# A nanobody against a Snodgrassella DUF3168 protein

The starting design is a nanobody modelled with its CDR loops against two helices and the adjoining loops of its target, a DUF3168 domain-containing protein from Snodgrassella.

Target: MEEVAIFYSLIKDLCGGRVYPDIIPVQNKATDPAMWPAIRYLVVSGQVEQTNCYQAFNPRIQIDIYANTPQERMQCVQQVMDTLQDSKEEIDCVLKTAPFSAYDIDRQKYQATFDYMIF

Starting nanobody: QVQLQESGGGLVQAGGSLRLSCAASGRTDKIKAMGWFRQAPGKEREFVATVDLKYGTAVYADFVKGRFTLSRDNAKNMVYLQMNSLKPEDTAVYYCGAGKYAGRSSDPNAIAYWGQGTQVTVSS

Modelled complex:
Amino acid sequence: MEEVAIFYSLIKDLCGGRVYPDIIPVQNKATDPAMWPAIRYLVVSGQVEQTNCYQAFNPRIQIDIYANTPQERMQCVQQVMDTLQDSKEEIDCVLKTAPFSAYDIDRQKYQATFDYMIF
Amino acid sequence: QVQLQESGGGLVQAGGSLRLSCAASGRTDKIKAMGWFRQAPGKEREFVATVDLKYGTAVYADFVKGRFTLSRDNAKNMVYLQMNSLKPEDTAVYYCGAGKYAGRSSDPNAIAYWGQGTQVTVSS
């Protein structure tokens, strides 16, 4: 979807450029500290607007951030949110959930999750 | 209006080092990222390195391979590119660029302001 491509283009250089659709590529050595922080994003749902002459899909994007420390996690969350706020002239998006923080046991990384709706 | 002034280019032997500087002046409140691009004759301008001015996070082109380091001094509105282990293929005009969006600062088409460029020549 073109809206998702625009969304990616606005954040692709954040967190050292480690921004991935769907899956963070670990490439055999996920323990390398230089692989993090990383962002993955995916379309998890959306809103359909439909009339007799008009149909549109407004995607909901889930953003997951994984970092080596809680401080890195917070900085990366703030980077993303600041960037999307600064980009309102380029994209119509709204934060749909407050960032939820957790520790991901499988990756052994500090995680944050939050969603945007794009119109 | 933003003006960018590069300095530090020159002639250096292969394996040598140079340090490029870029000073930003004018209405810098809207700039979110600054960095460096280069253009060899007959080629497109290509991304080298940029830094998010608020958070200090840098992104580098793959060909850099740890040879170049970008740093910033926000108090002086300066960015610096330390270039080590220079190769003849690094010969190009190096341009300072400043963008309004930190998340797309590696795209030359997203750069709002350019410097005049400084020549770097690496001889063997």

Numbering runs sequentially along each chain, without an antibody scheme. The nanobody's CDR2 meets target Q78, Q79 and D82, its CDR3 lies along target S9 to D13 and reaches E90, and its CDR1 K32 forms a salt bridge with target D86. All structures and outcomes here are computed, and none is confirmed by experiment. Every substitution is in the nanobody and is made on the best design so far.

## Y55R and G103S

Problem: If we make Y55R and G103S, do we lose affinity?

Solution: Yes, predicted affinity falls sharply, and no reliable pose emerges. In the starting design, Y55 in CDR2 rests on target Q78 and Q79 and hydrogen-bonds to D82, while G103 in CDR3 makes backbone hydrogen bonds with target K12 and D13. Losing the ring or crowding that close backbone approach could be responsible.

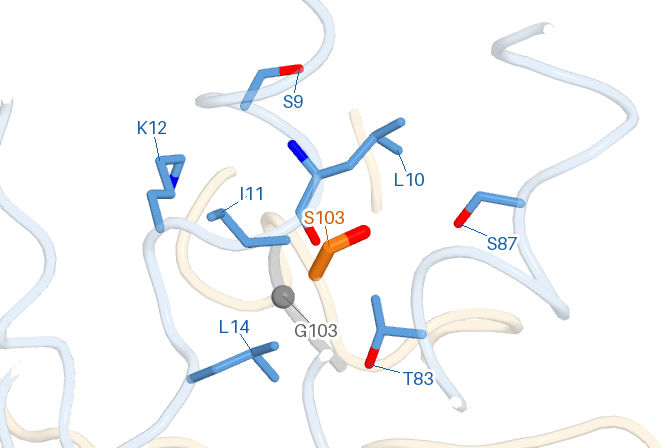
G103S laid onto the earlier pose near target L10, K12 and L14, with the old side chain gray, the new one orange and target residues blue. These views use one predicted model apiece and draw its polar contacts as dashes; the text follows the consensus of the predictions, so the two can differ.

## D52Y, T57D, R104G and S105R

Problem: Had we chosen D52Y, T57D, R104G and S105R, would the nanobody hold on more firmly?

Solution: No, about as firmly, the prediction says. G104 gives up arginine's salt bridge to target E90, and G103 loses its backbone bonds. However, Y52 trades a hydrogen bond to target Q79 for one to T83 and packs against L14 and Q79, D57 bonds to the target backbone at C15 and G16, and R105 lies against target D13. Gains may offset losses, and the starting design stays.

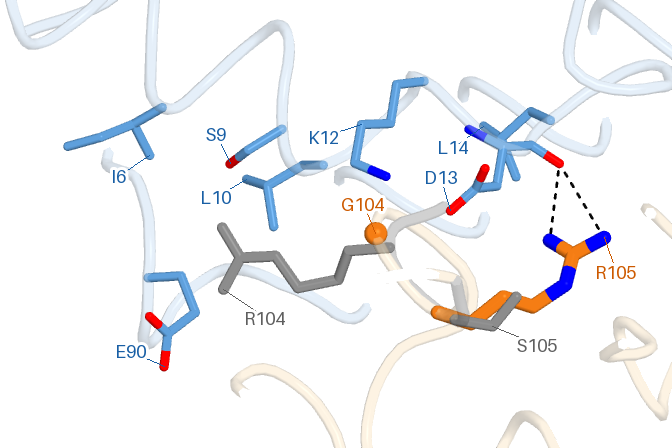
R104G and S105R near target S9, D13 and E90.

## D52E, Y55M, Y101G and S105R

Problem: Should I expect D52E, Y55M, Y101G and S105R to leave binding intact?

Solution: No, expect a large change for the worse. The variant cannot be placed with confidence. It removes the aromatic rings that rest on target Q78 and Q79 (Y55) and on target S87 and E90 (Y101), plausibly weakening both sides of the interface.

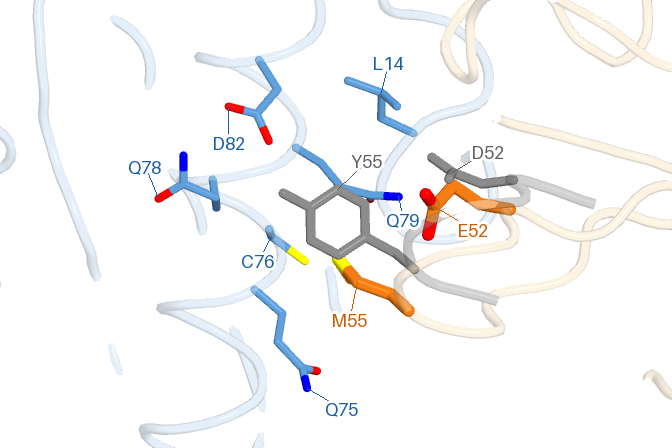
Y55M and D52E near target Q78, Q79 and D82.

## A102P and R104G

Problem: How do A102P and R104G change affinity?

Solution: They are predicted to lower it greatly. P102 settles against target L14, but G104 only grazes the helix that arginine packed on and cannot reach target E90. Nanobody K32 also loses its salt bridge to target D86. Perhaps R104G costs more here because the earlier compensating CDR2 contacts are absent.

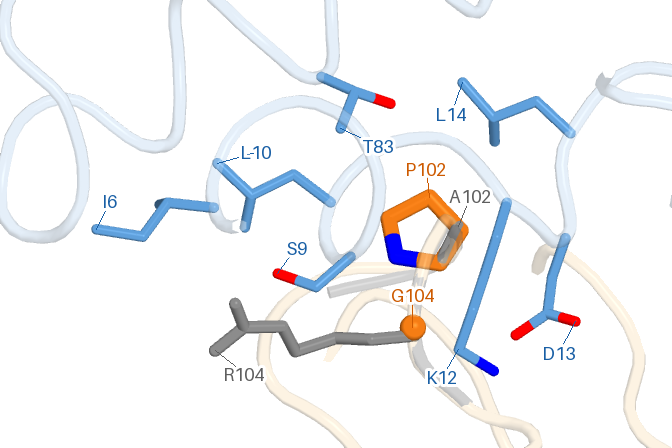
R104G and A102P near target S9, L10 and L14.

## Y55S, R104I, S106H and D107S

Problem: If we make Y55S, R104I, S106H and D107S, do we lose affinity?

Solution: Yes, modelled affinity drops steeply, leaving the pose uncertain. Besides the Y55 ring and the R104 charge, this replaces the small S106 side chain that hydrogen-bonds to target K12 and D13. The damage cannot be assigned to one substitution.

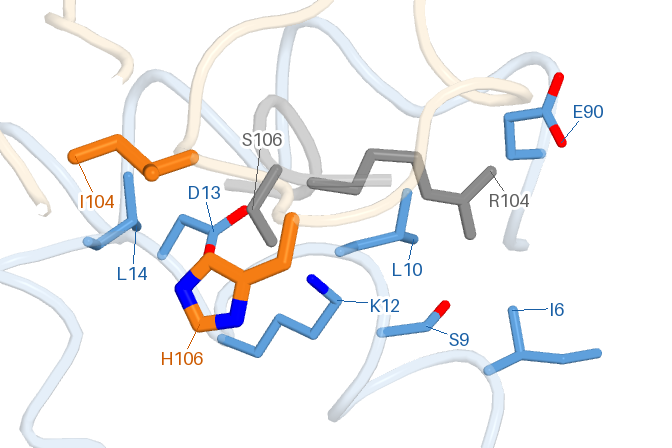
R104I and S106H laid onto the earlier pose near target K12, D13 and E90.

## G103T and S105V

Problem: Had we chosen G103T and S105V, would the grip be firmer?

Solution: No, it is predicted to be far weaker, with no dependable pose. Both original CDR3 residues bond to target D13 through their backbones. Threonine and valine branch right beside the backbone and may hinder the loop shape those bonds need.

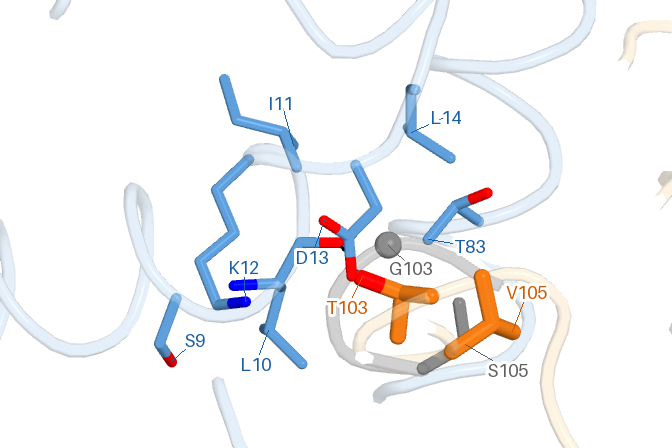
G103T and S105V near target K12, D13 and L14.

## Y101H and R104V

Problem: Should I expect Y101H and R104V to change binding?

Solution: Yes, computed binding is much worse, and the nanobody finds no convincing position. Y101 hydrogen-bonds to target E90 and R104 pairs with its charge. Histidine is shorter than tyrosine and valine is uncharged, so this end of the interface may lose its hold.

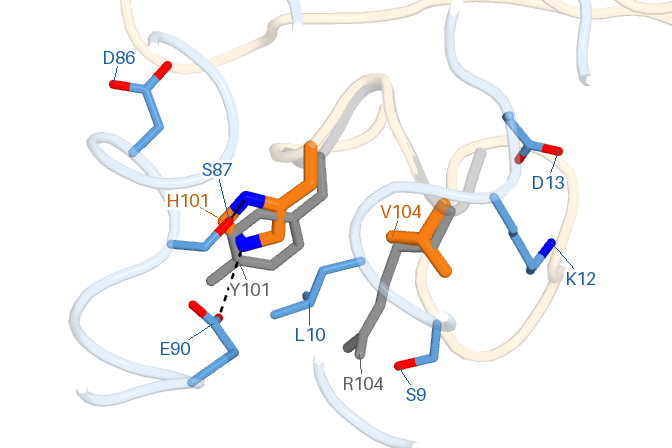
R104V and Y101H near target L10, S87 and E90.

## A102P and A110G

Problem: How do A102P and A110G change affinity?

Solution: They probably raise it, according to the prediction. P102 only brushes target D13, L14 and T83, and position 110 has no steady contact before or after. Nearby, though, nanobody Y101 gains packing on target L10, and R104 on target E90. Proline may steady CDR3, although the two substitutions are not separated. This becomes the best design so far.

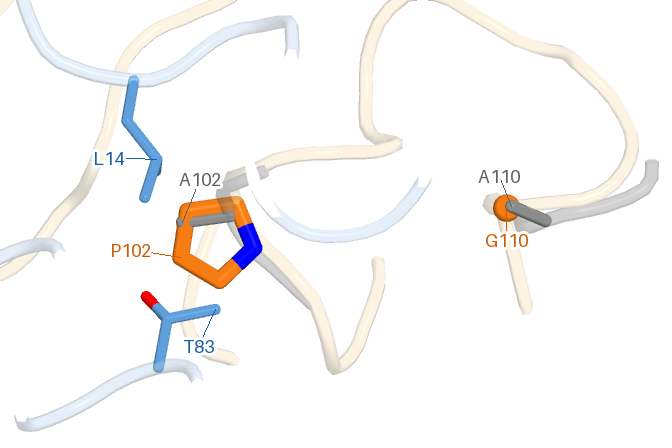
A102P and A110G, with target L14 and T83.

## Y55E, Y101F, G103N and S105R

Problem: If we make Y55E, Y101F, G103N and S105R, do we lose affinity?

Solution: Yes, the predicted loss is large, and the binding mode is unresolved. Glutamate puts a negative charge where Y55 bonded to acidic target D82, and asparagine adds bulk where G103 approached the target backbone at D13. Either could be disruptive.

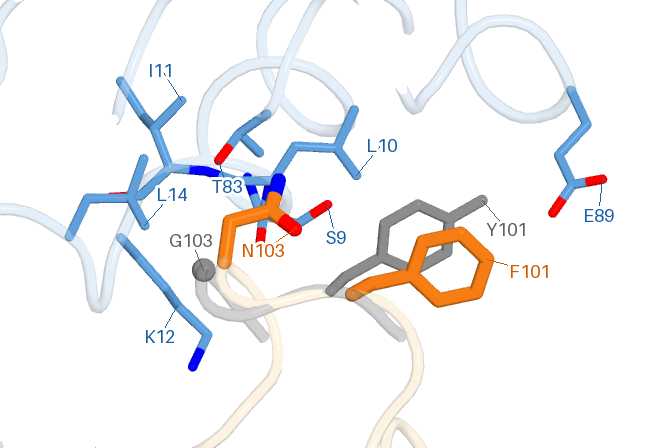
Y101F and G103N laid onto the earlier pose near target L10, K12 and T83.

## A58T, G99A, Y101I and R104K

Problem: Had we chosen A58T, G99A, Y101I and R104K, would the nanobody hold on more firmly?

Solution: Yes, more firmly in the model. I101 keeps the packing on target L10 and E90, and P102 now rests on target L14, so hydrophobic fit may improve. Yet K104, while still against target S9 and L10, loses the hydrogen bond to S9 and the salt bridge to E90. T58 just skims target G16, and A99 has no steady contact. The contacts do not fully explain the gain, but all four substitutions carry forward.

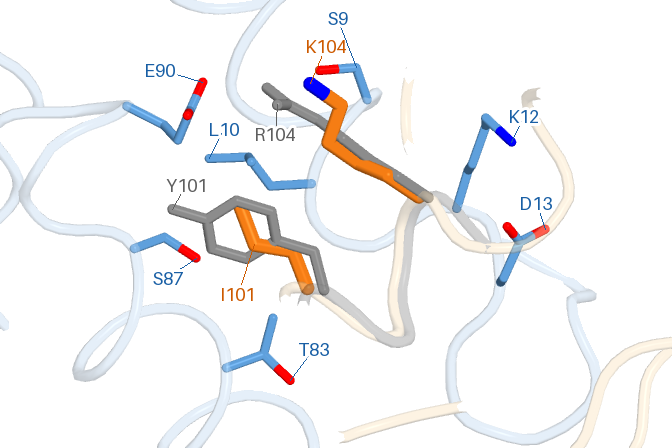
R104K and Y101I near target S9, L10 and E90.

## D52S and S105R

Problem: Should I expect D52S and S105R to leave binding intact?

Solution: No, predicted binding worsens greatly, without a trustworthy pose. D52 hydrogen-bonded to target Q79, which the shorter serine may not reach. S105R appeared earlier in a variant that held its ground, so its effect may depend on its neighbors.

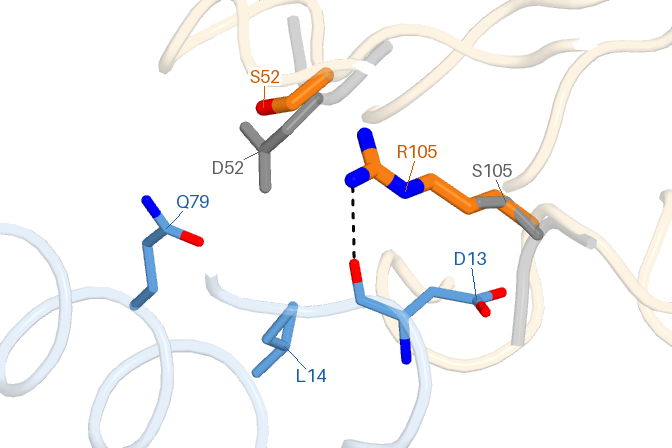
S105R and D52S near target D13, L14 and Q79.

## S105R and S106D

Problem: How do S105R and S106D change affinity?

Solution: They are expected to lower it severely, and no clear pose remains. Both serines bonded to target D13, and S106 also to target K12. Aspartate at 106 might suit that lysine but could be repelled by D13.

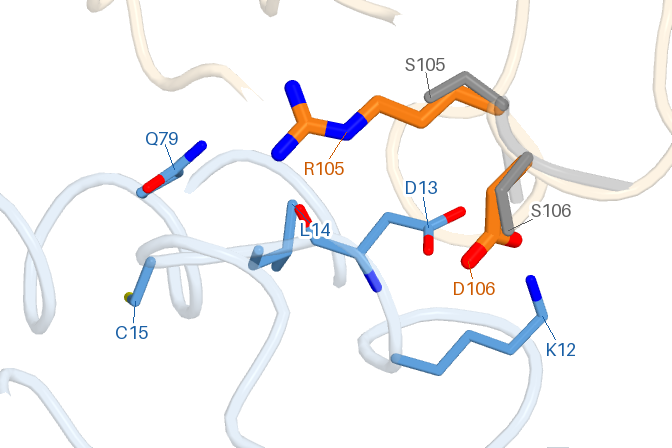
S106D and S105R laid onto the earlier pose near target K12 and D13.

## D52F, K54E, K104R and S105D

Problem: If we make D52F, K54E, K104R and S105D, do we lose affinity?

Solution: Yes, computed affinity falls a long way, and the placement is doubtful. K54E reverses the charge that paired with target D82, S105D sets an acid beside target D13, and F52 lacks a polar group for target Q79. Charge repulsion is a plausible contributor.

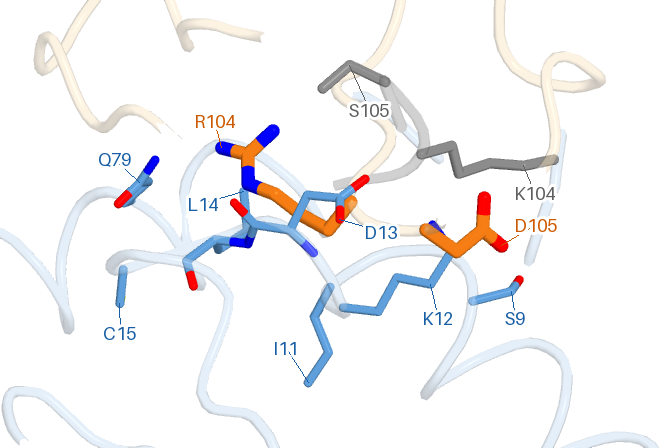
K104R and S105D laid onto the earlier pose near target S9, K12 and D13.

## K104R and S105Y

Problem: Had we chosen K104R and S105Y, would the grip be firmer?

Solution: No, the model makes it far less firm. R104 regains the salt bridge to target E90 and Y105 keeps the backbone bond to target D13, while nanobody V59 loses its packing on D13. These modest shifts do not explain so large a drop.

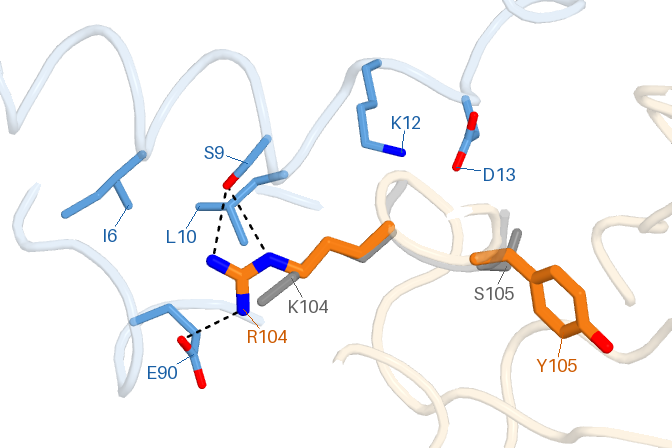
K104R and S105Y near target S9, D13 and E90.

## D29S, K100R, I101Y and K104G

Problem: Should I expect D29S, K100R, I101Y and K104G to change binding?

Solution: Yes, it is predicted to be much worse, with no credible pose. Nanobody D29 and K100 had no steady contacts, and tyrosine at 101 was accommodated before. Removing the K104 side chain from target S9 and L10 is a possible cause.

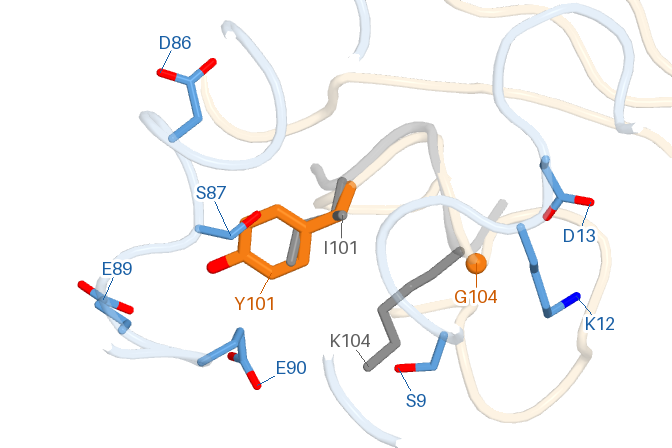
I101Y and K104G near target S9, S87 and E90.

## T57S and K104R

Problem: How do T57S and K104R change affinity?

Solution: They probably raise it, the model suggests. S57 keeps the hydrogen bond that T57 now makes to target Q79 and adds packing on target C15. R104 recovers its hydrogen bond to target S9 and its salt bridge to E90, which may outweigh the loss of G103's backbone bond to target K12. Both substitutions are kept.

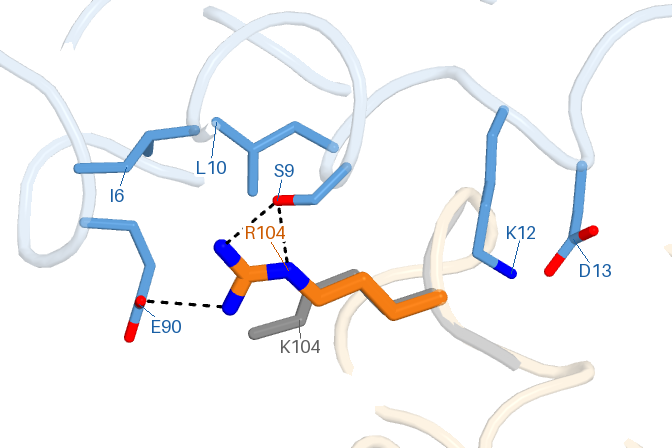
K104R near target S9, L10 and E90.

## The final design and what the target wants

The best design overall carries T57S, A58T, G99A, Y101I, A102P and A110G, with arginine back at 104. Its predicted binding is far better than that of the starting design, and its interface is modelled with confidence.

Final nanobody: QVQLQESGGGLVQAGGSLRLSCAASGRTDKIKAMGWFRQAPGKEREFVATVDLKYGSTVYADFVKGRFTLSRDNAKNMVYLQMNSLKPEDTAVYYCGAAKIPGRSSDPNGIAYWGQGTQVTVSS

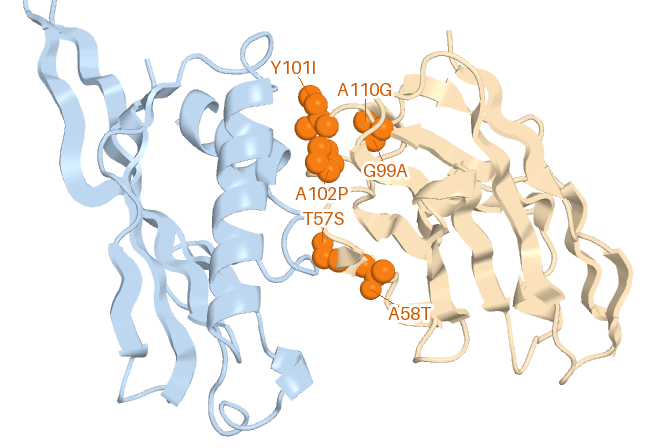
The final complex, with the target pale blue, the nanobody pale orange and side chains that differ from the start as orange spheres.

Because substitutions came in groups, the evidence for any one position is indirect. In CDR2, the predictions favor a positive K54 opposite target D82, an aromatic Y55 across target Q78 and Q79, polar D52 and S57 bonding to target Q79, and V59 against target D13 and G16.

In CDR3, they favor hydrophobic I101 and P102 against target L10 and L14, and small G103, S105 and S106 hydrogen-bonding around target D13. Position 104 suits a long, positive side chain over target S9 and L10, with arginine also reaching E90.

The predictions argue against replacing Y55, G103 or S106, since every variant that does so fares far worse, and against placing acids opposite target D13 or D82. Stripping the side chain from 104 or enlarging 105 is also risky, being tolerated only in the variant that gains new CDR2 contacts.